User: How does a nanobody hold on to a site where greasy side chains and small, partly polar residues lie beside both positive and negative charges? The target is the lactose/cellobiose-specific IIB subunit of a phosphotransferase system.

Target sequence: MIKNKKKEVIIMIKVLAVCGSGMGTSMIMKLKVGKVLQKLGVQADVNSCSLGEAKSGLANYDLVIASTHIAPELKGGPNTKIVGLLNLLDEKELESKLTEAGIA

Starting nanobody: QLQLVESGGGLVQAGGSLRLSCTASGSSDYMGWFRQGPGKEREFVAYIDWADGDTYYADSVKGRFTISRDNAKNTLYLQMNSLKSEDTAVYYCAALLDDPGELYMVWGKGTRVTVSS

Here is the predicted structure of the unmutated complex.
Amino acid sequence: MIKNKKKEVIIMIKVLAVCGSGMGTSMIMKLKVGKVLQKLGVQADVNSCSLGEAKSGLANYDLVIASTHIAPELKGGPNTKIVGLLNLLDEKELESKLTEAGIA
Amino acid sequence: QLQLVESGGGLVQAGGSLRLSCTASGSSDYMGWFRQGPGKEREFVAYIDWADGDTYYADSVKGRFTISRDNAKNTLYLQMNSLKSEDTAVYYCAALLDDPGELYMVWGKGTRVTVSS
Repeated sequence: MIKNKKKEVIIMIKVLAVCGSGMGTSMIMKLKVGKVLQKLGVQADVNSCSLGEAKSGLANYDLVIASTHIAPELKGGPNTKIVGLLNLLDEKELESKLTEAGIA
Repeated sequence: QLQLVESGGGLVQAGGSLRLSCTASGSSDYMGWFRQGPGKEREFVAYIDWADGDTYYADSVKGRFTISRDNAKNTLYLQMNSLKSEDTAVYYCAALLDDPGELYMVWGKGTRVTVSS
């Protein structure tokens, strides 16, 4: 029987970055968000989506990251935190906003 | 409007080196390199976040390739050392831009690198 390494690293929160659906943008955004969460000691499963895809289904996520331009229009579940960034690519802003929101 | 022009591609022997350049007509803080090998999908190679100074590399090129930027020339570089046949691809310069609410990529036209054994 082989242990699944992903099960050994328990995925504690589900994270969605609302940034766009292009392969390059999604990959870079996941890398940046994942790096910041790891620095904060947070175990996370990071996904990305376009603005249109973010119109529904946010209750399934513990954390949603979006630009401040669109974050006020997003609706999550009762346990969903929505964090807005002025610059989606700014890791220092993301770290600050996550700390402020109590993620770590 | 941002335009990206790659240069420096060519034919090189395995184990050799090449340096790719990408000249940008404007500024972007977030630039990188992607590549597309024969019959393959375009894949990430390297990325630099100029605002933070952070660099990122695909595992397949880490330790062999170095991304850098000229502080005065709006020019992105990719130094490619210890080249292998699997590095054969068209290499694309890319910039990541923010259009309110979404991110998008601007692509160069690409420069061809062929690594012969």

Expert: It has to bury nonpolar surface while leaving polar groups with partners or water. With each chain numbered sequentially, not by an antibody scheme, binder L96, L103 and M105 start on a patch that includes target G24, T25, I28 and L89. Binder aspartates face target K32, K35 and E91. Every structure and outcome here is computed rather than measured. Each step mutates the incumbent, the best design so far.

User: Classify the effect of E102->D with M105->Q on affinity: enhancing, neutral or detrimental?

Expert: Detrimental, by prediction. Binder M105 rests against target G24 and T25, while E102 only grazes the target. The variant cannot be placed reliably, so there are no new contacts to explain the loss. The starting design stays.

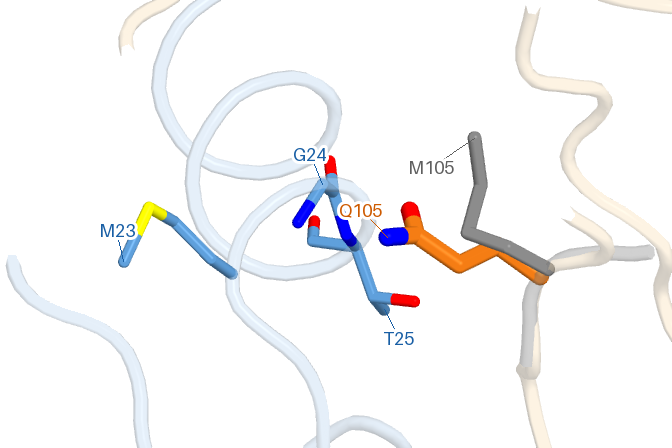
M105->Q beside target M23, G24 and T25, with the old side chain gray, the new one orange and target residues blue. Each close-up shows one of several predicted models, with close polar atoms joined by dashes; a bond that most other predictions lack is treated as absent in the text.

User: I'm considering ordering Y30->D with L103->P. Does it bind better or worse?

Expert: Better; predicted binding improves, and both mutations enter the incumbent. Binder position 30 trades contact with target L89 for a salt bridge to target K32, while binder D49 switches to target K35, joined by binder D52. Proline lacks a backbone NH, and position 103 loses its hydrogen bond to target C19 but still touches target T25, L88 and L89. Charge pairing and a stiffer loop could each contribute.

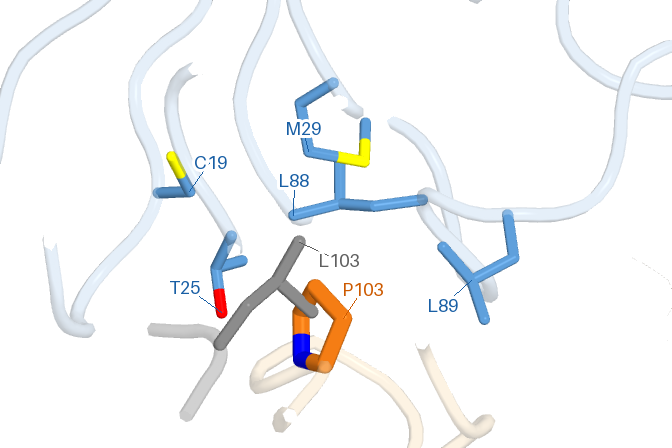
L103->P among target C19, T25, M29, L88 and L89.

User: Would P103->I with Y104->V be a gain or a loss?

Expert: A predicted loss. Binder I103 restores the backbone hydrogen bond to target C19 and reaches target M29, while V104 gives up tyrosine's faint touch on target T25. Elsewhere, binder F34 leaves target M23 and I28. A recovered hydrogen bond need not improve the whole interface.

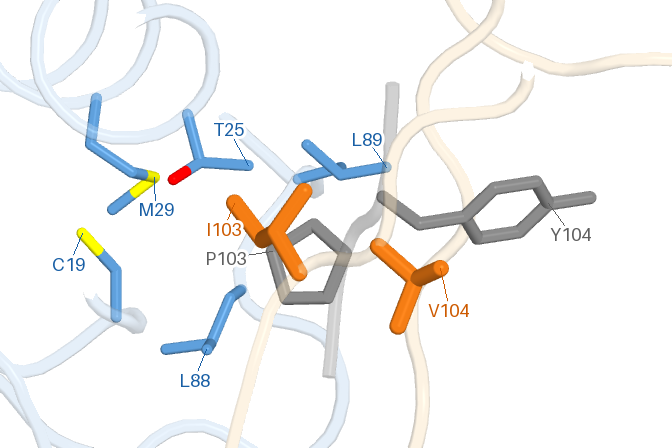
P103->I and Y104->V with target C19, T25, M29, L88 and L89.

User: How would you characterise the impact of D54->E with M105->N on the bound state?

Expert: The modelled bound state is greatly destabilised, with no dependable arrangement. In the incumbent, D54 pairs with target K35, and M105 covers target G24, T25 and I28. A longer acid may sit poorly, and a short amide may cover that patch less well.

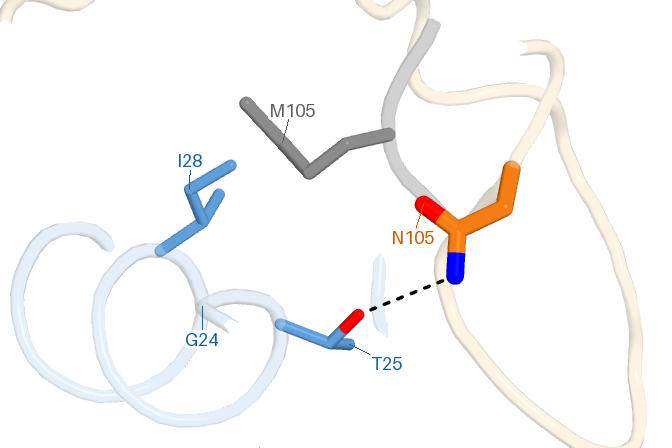
M105->N beside target G24, T25 and I28.

User: Is D98->V with M105->L enhancing, neutral or detrimental?

Expert: Detrimental to predicted affinity. Binder V98 still touches target L89 but loses aspartate's hydrogen bond to target N87. L105 keeps target G24 and loses T25 and I28, suggesting that branched leucine lacks methionine's flexible reach.

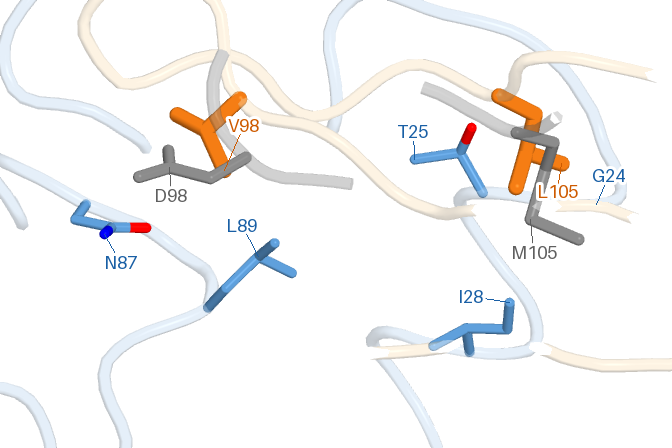
M105->L and D98->V with target G24, T25, I28, N87 and L89.

User: Does D49->N with L96->Y bind better or worse than the incumbent?

Expert: Worse; predicted binding drops. Neutralising binder D49 removes a like-charge approach to target E91, but also the salt bridge to target K35. Binder L96 nestles among target T25, I28, M29 and L89, whereas tyrosine keeps only I28, perhaps because its ring fits poorly.

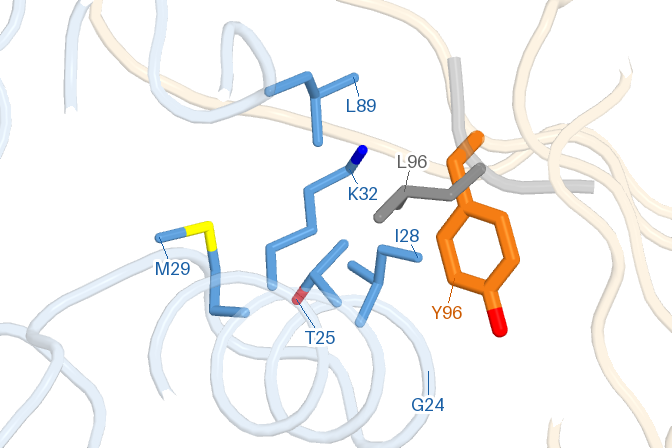
L96->Y among target G24, T25, I28, M29, K32 and L89.

User: Is Y47->R with G101->R a gain or a loss?

Expert: A large predicted loss. Binder Y47 lies against target I28 and L31, and G101 makes a backbone hydrogen bond with target L86. The variant has no trustworthy placement. Charge against nonpolar residues and lost glycine flexibility are both plausible causes.

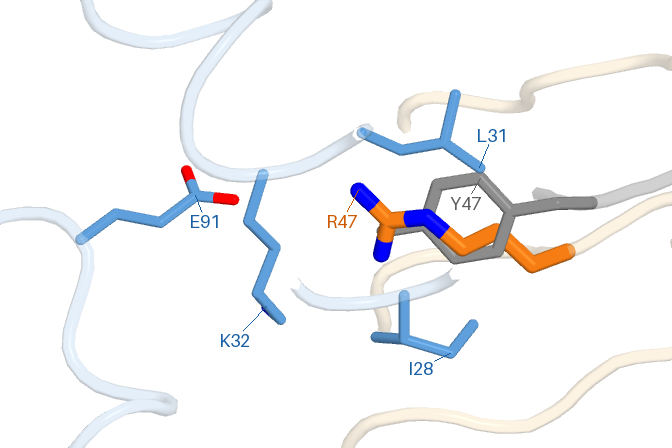
Y47->R near target I28, L31, K32 and E91.

User: What does D98->V with M105->E do to the bound state?

Expert: It is predicted to be destabilised. Binder E105 gains hydrogen bonds to the backbone of target M23, G24 and T25, but loses methionine's contact with target I28. The bonds from binder D98 to target N87 and binder G101 to target L86 also disappear. The new bonds may not repay those losses plus the cost of stripping water from a carboxylate.

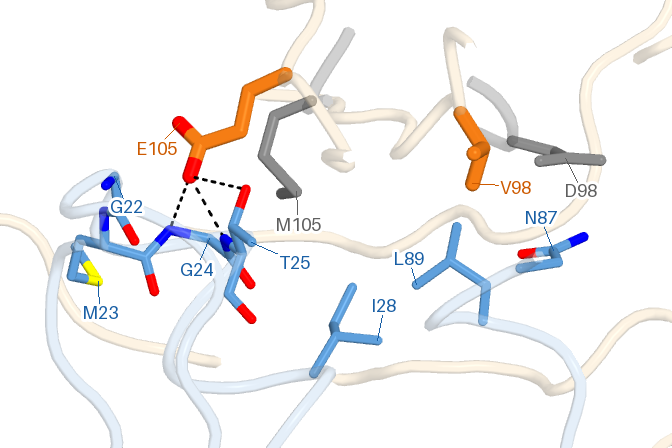
M105->E and D98->V with target G22, M23, G24, T25, I28, N87 and L89.

User: How would you classify D49->Q with L96->M?

Expert: Detrimental, as modelled. Binder M96 keeps leucine's target neighbours, while Q49 touches target E91 without aspartate's bridge to target K35. Binder G101 also loses its bond to target L86, and binder P103 leaves target T25. Lost charge pairing or a shifted loop could be responsible.

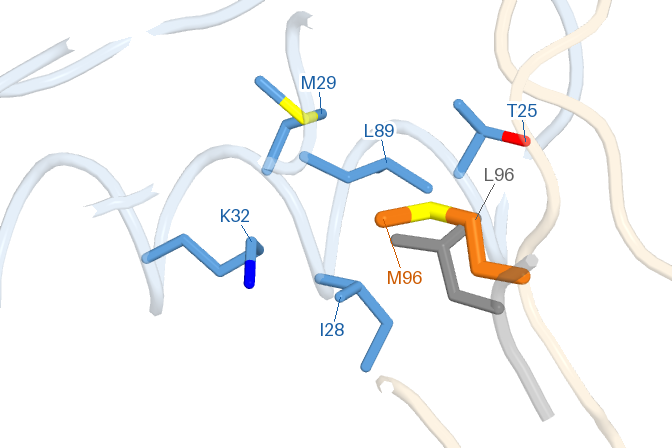
L96->M among target T25, I28, M29, K32 and L89.

User: If I order P100->L with E102->D, should I expect better or worse binding?

Expert: Better; computed binding improves, and both mutations carry forward. Neither does much directly: binder L100 brushes target H69 and L86, where proline brushed L86, and position 102 still has no steady partner. Binder D98 gains a hydrogen bond to the backbone of target L88, and binder D54 and Y56 settle against target K35. The benefit may be indirect, through loop shape. Since E102->D is tolerated here, M105->Q looks the likelier cause of the first step's loss.

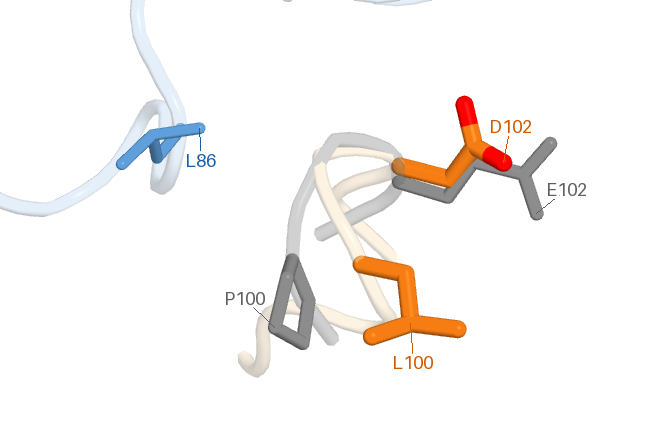
P100->L and E102->D near target L86.

User: Would D99->L with M105->L be a gain or a loss?

Expert: A loss in predicted binding. Binder position 99 has no lasting target contact in either form. L105 touches target G24 and T25 but again misses I28, and binder W107 leaves target G24, consistent with poorer coverage of this helix.

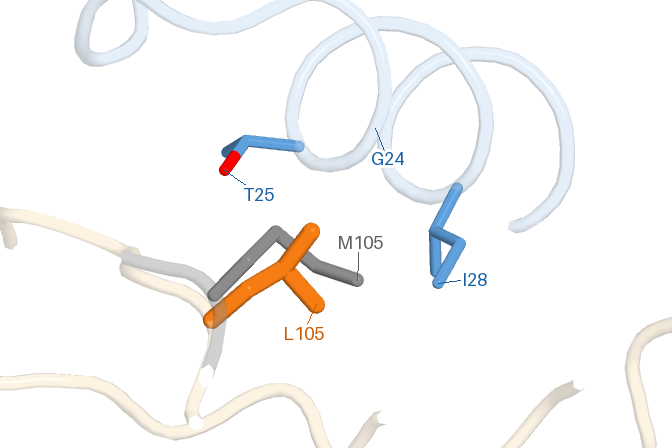
M105->L beside target G24, T25 and I28.

User: On this incumbent, how does D98->V with M105->L affect the bound state?

Expert: It is strongly destabilised in the prediction. Binder V98 stays against target N87 and L89 but loses the hydrogen bond to target L88, and L105 retains only target G24. Binder F34 and R42 both leave target M23. The same pair costs more here than on the previous incumbent, so background seems to matter.

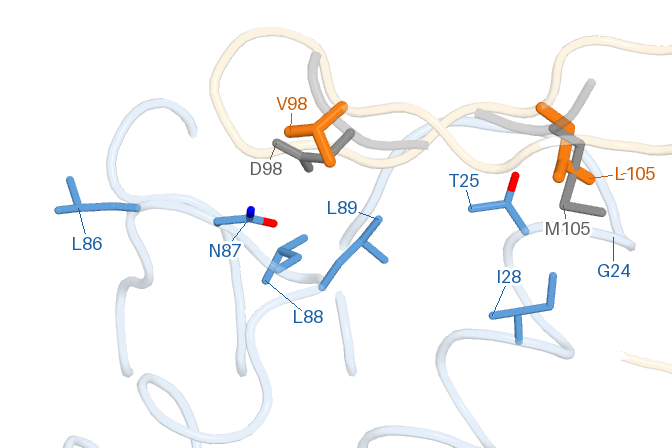
D98->V and M105->L with target G24, T25, I28, L86, N87, L88 and L89.

User: Classify D52->H with P103->K: enhancing, neutral or detrimental?

Expert: Strongly detrimental, by prediction, and no credible complex emerges. Binder D52 bridges to target K35, while P103 sits against target C19, T25 and L88. The mutations remove an acid beside a lysine and bring charge to an uncharged patch; either could hurt.

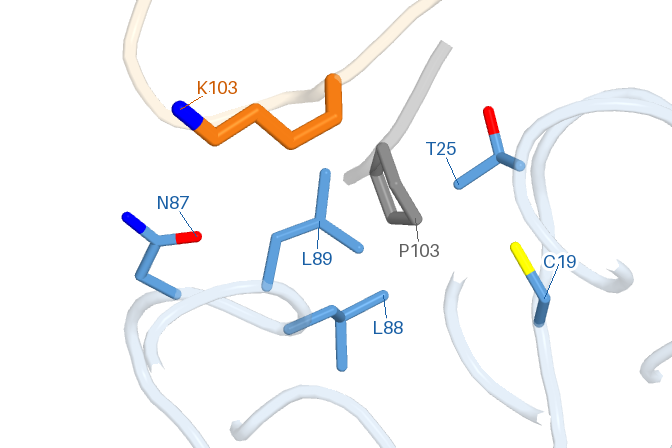
P103->K among target C19, T25, N87, L88 and L89.

User: Does D30->S with L96->N bind better or worse?

Expert: Far worse; predicted binding drops sharply. Binder S30 cannot keep the salt bridge to target K32. N96 gains a hydrogen bond to target T25 but loses leucine's contact with target M29. That bond seems poor compensation for a lost charge pair and an amide in greasy surroundings.

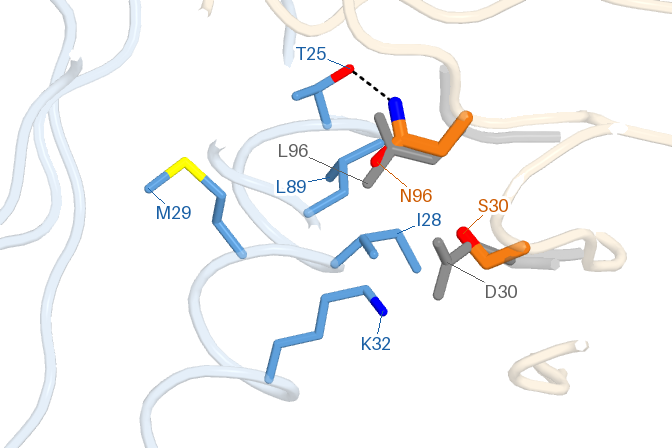
L96->N and D30->S with target T25, I28, M29, K32 and L89.

User: Gain or loss for L96->S with P103->W?

Expert: A large computed loss. Binder L96 and P103 together cover target C19, T25, I28, M29, L88 and L89. Serine may leave a gap and tryptophan may crowd its neighbours, but the variant's placement is too uncertain to show either.

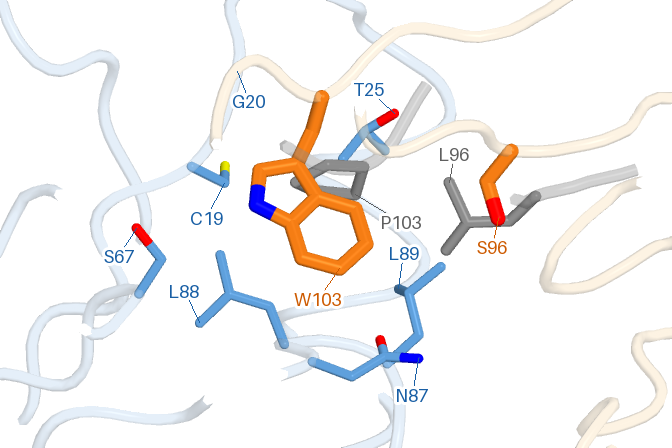
P103->W and L96->S with target C19, G20, T25, S67, N87, L88 and L89.

User: How would you characterise the bound state after D52->A with Y104->Q?

Expert: Destabilised, as modelled. Binder A52 touches target E91 but cannot bridge to target K35, and binder D49 shifts from that lysine to target K32. Q104 loses tyrosine's light contact with target T25. Thinner charge pairing around target K35 is one plausible cause.

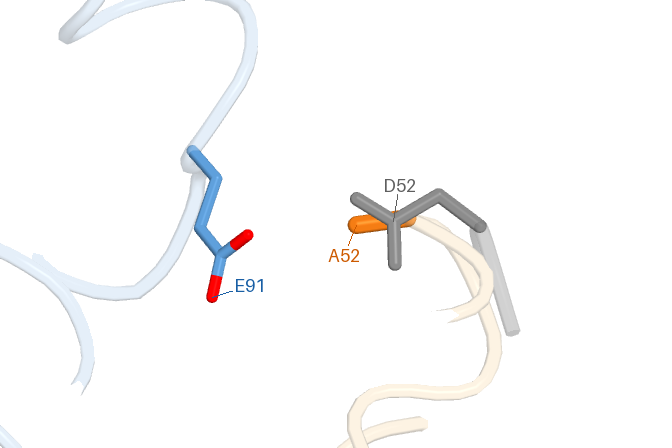
D52->A near target E91, with the old binder laid onto the new pose.

User: Is W50->G with D98->V enhancing, neutral or detrimental?

Expert: About neutral in the prediction, so the incumbent stays. Binder position 50 has no steady target contact before or after. V98 loses the hydrogen bond to target L88, but binder G101 gains a backbone bond there, possibly compensating. This hints that position 105 matters more in the earlier losses involving D98->V, although W50->G could mask a cost.

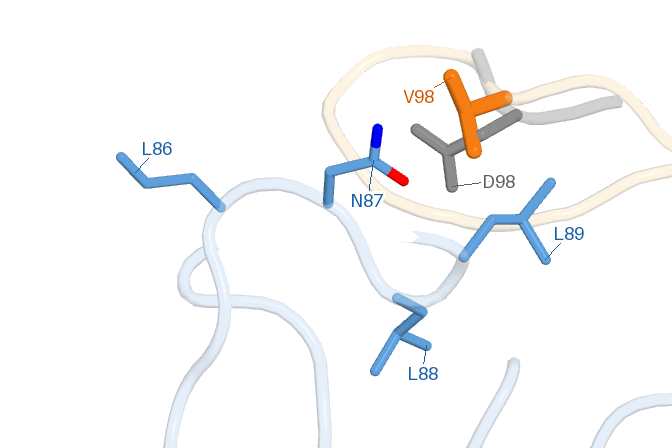
D98->V beside target L86, N87, L88 and L89.

User: Would a variant with D54->T and M105->F bind better or worse?

Expert: Worse; expected binding drops. Binder T54 only skims target K35, without the salt bridge. F105 keeps methionine's neighbours, target G24, T25 and I28, but binder F34 leaves target M23 and I28, and binder F44 leaves target L31. Preserving local contacts does not guarantee preserving the rest.

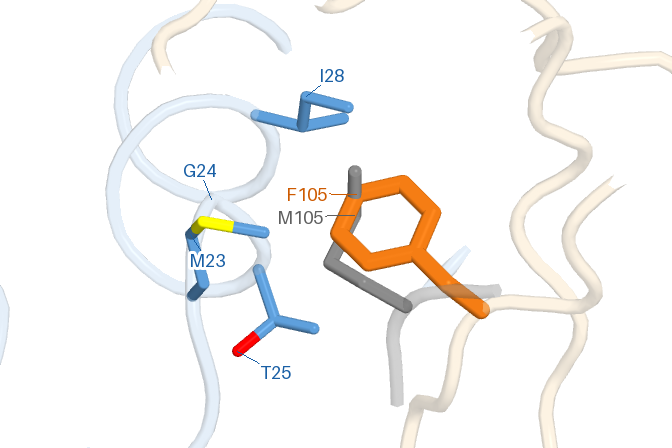
M105->F beside target M23, G24, T25 and I28.

User: Would L100->Y with P103->L be a gain or a loss?

Expert: A large predicted loss. Binder Y100 meets target H69 more fully, and L103 adds target M29 and L89, so local contacts do not explain it. The cost may lie elsewhere: binder D30, F34 and F44 lose packing against target K32, I28 and L31, respectively.

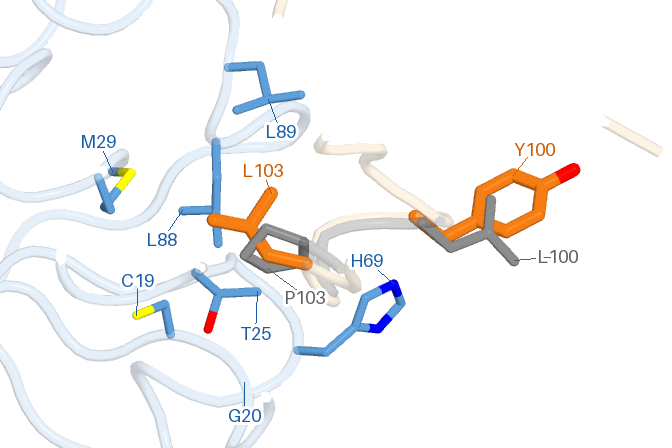
P103->L and L100->Y with target C19, G20, T25, M29, H69, L88 and L89.

User: Which design comes out best, and what does this target want?

Expert: The best carries Y30->D, P100->L, E102->D and L103->P. It is predicted to bind far better than the start, with moderate confidence in its interface.

Final nanobody: QLQLVESGGGLVQAGGSLRLSCTASGSSDDMGWFRQGPGKEREFVAYIDWADGDTYYADSVKGRFTISRDNAKNTLYLQMNSLKSEDTAVYYCAALLDDLGDPYMVWGKGTRVTVSS

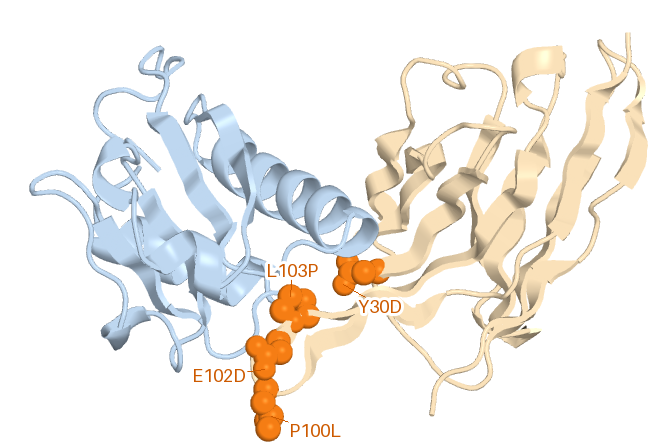
The whole final complex, with the target pale blue, the binder pale orange and side chains that differ from the start as orange spheres.

The predictions favor a nonpolar core bordered by acids, though paired mutations make each position's preference an inference. In the core, they favor binder leucine at 96 against target T25, I28, M29 and L89, compact proline at 103 against target C19, T25 and L88, and flexible methionine at 105 across target G24, T25 and I28. The binder's aromatic F34, F44 and Y47 extend that cover along the target helix from M23 to L31.

At the edge, they favor binder aspartate at 30 for target K32, and at 49, 52 and 54 for target K35, despite nearby target E91. Binder L100 and D102 may help indirectly, while W50 and D98 appear more negotiable.

They disfavor polar, charged or bulky replacements in the core, even leucine at binder position 105, as well as removing the lysines' acidic partners or gaining a local hydrogen bond at the expense of wider packing.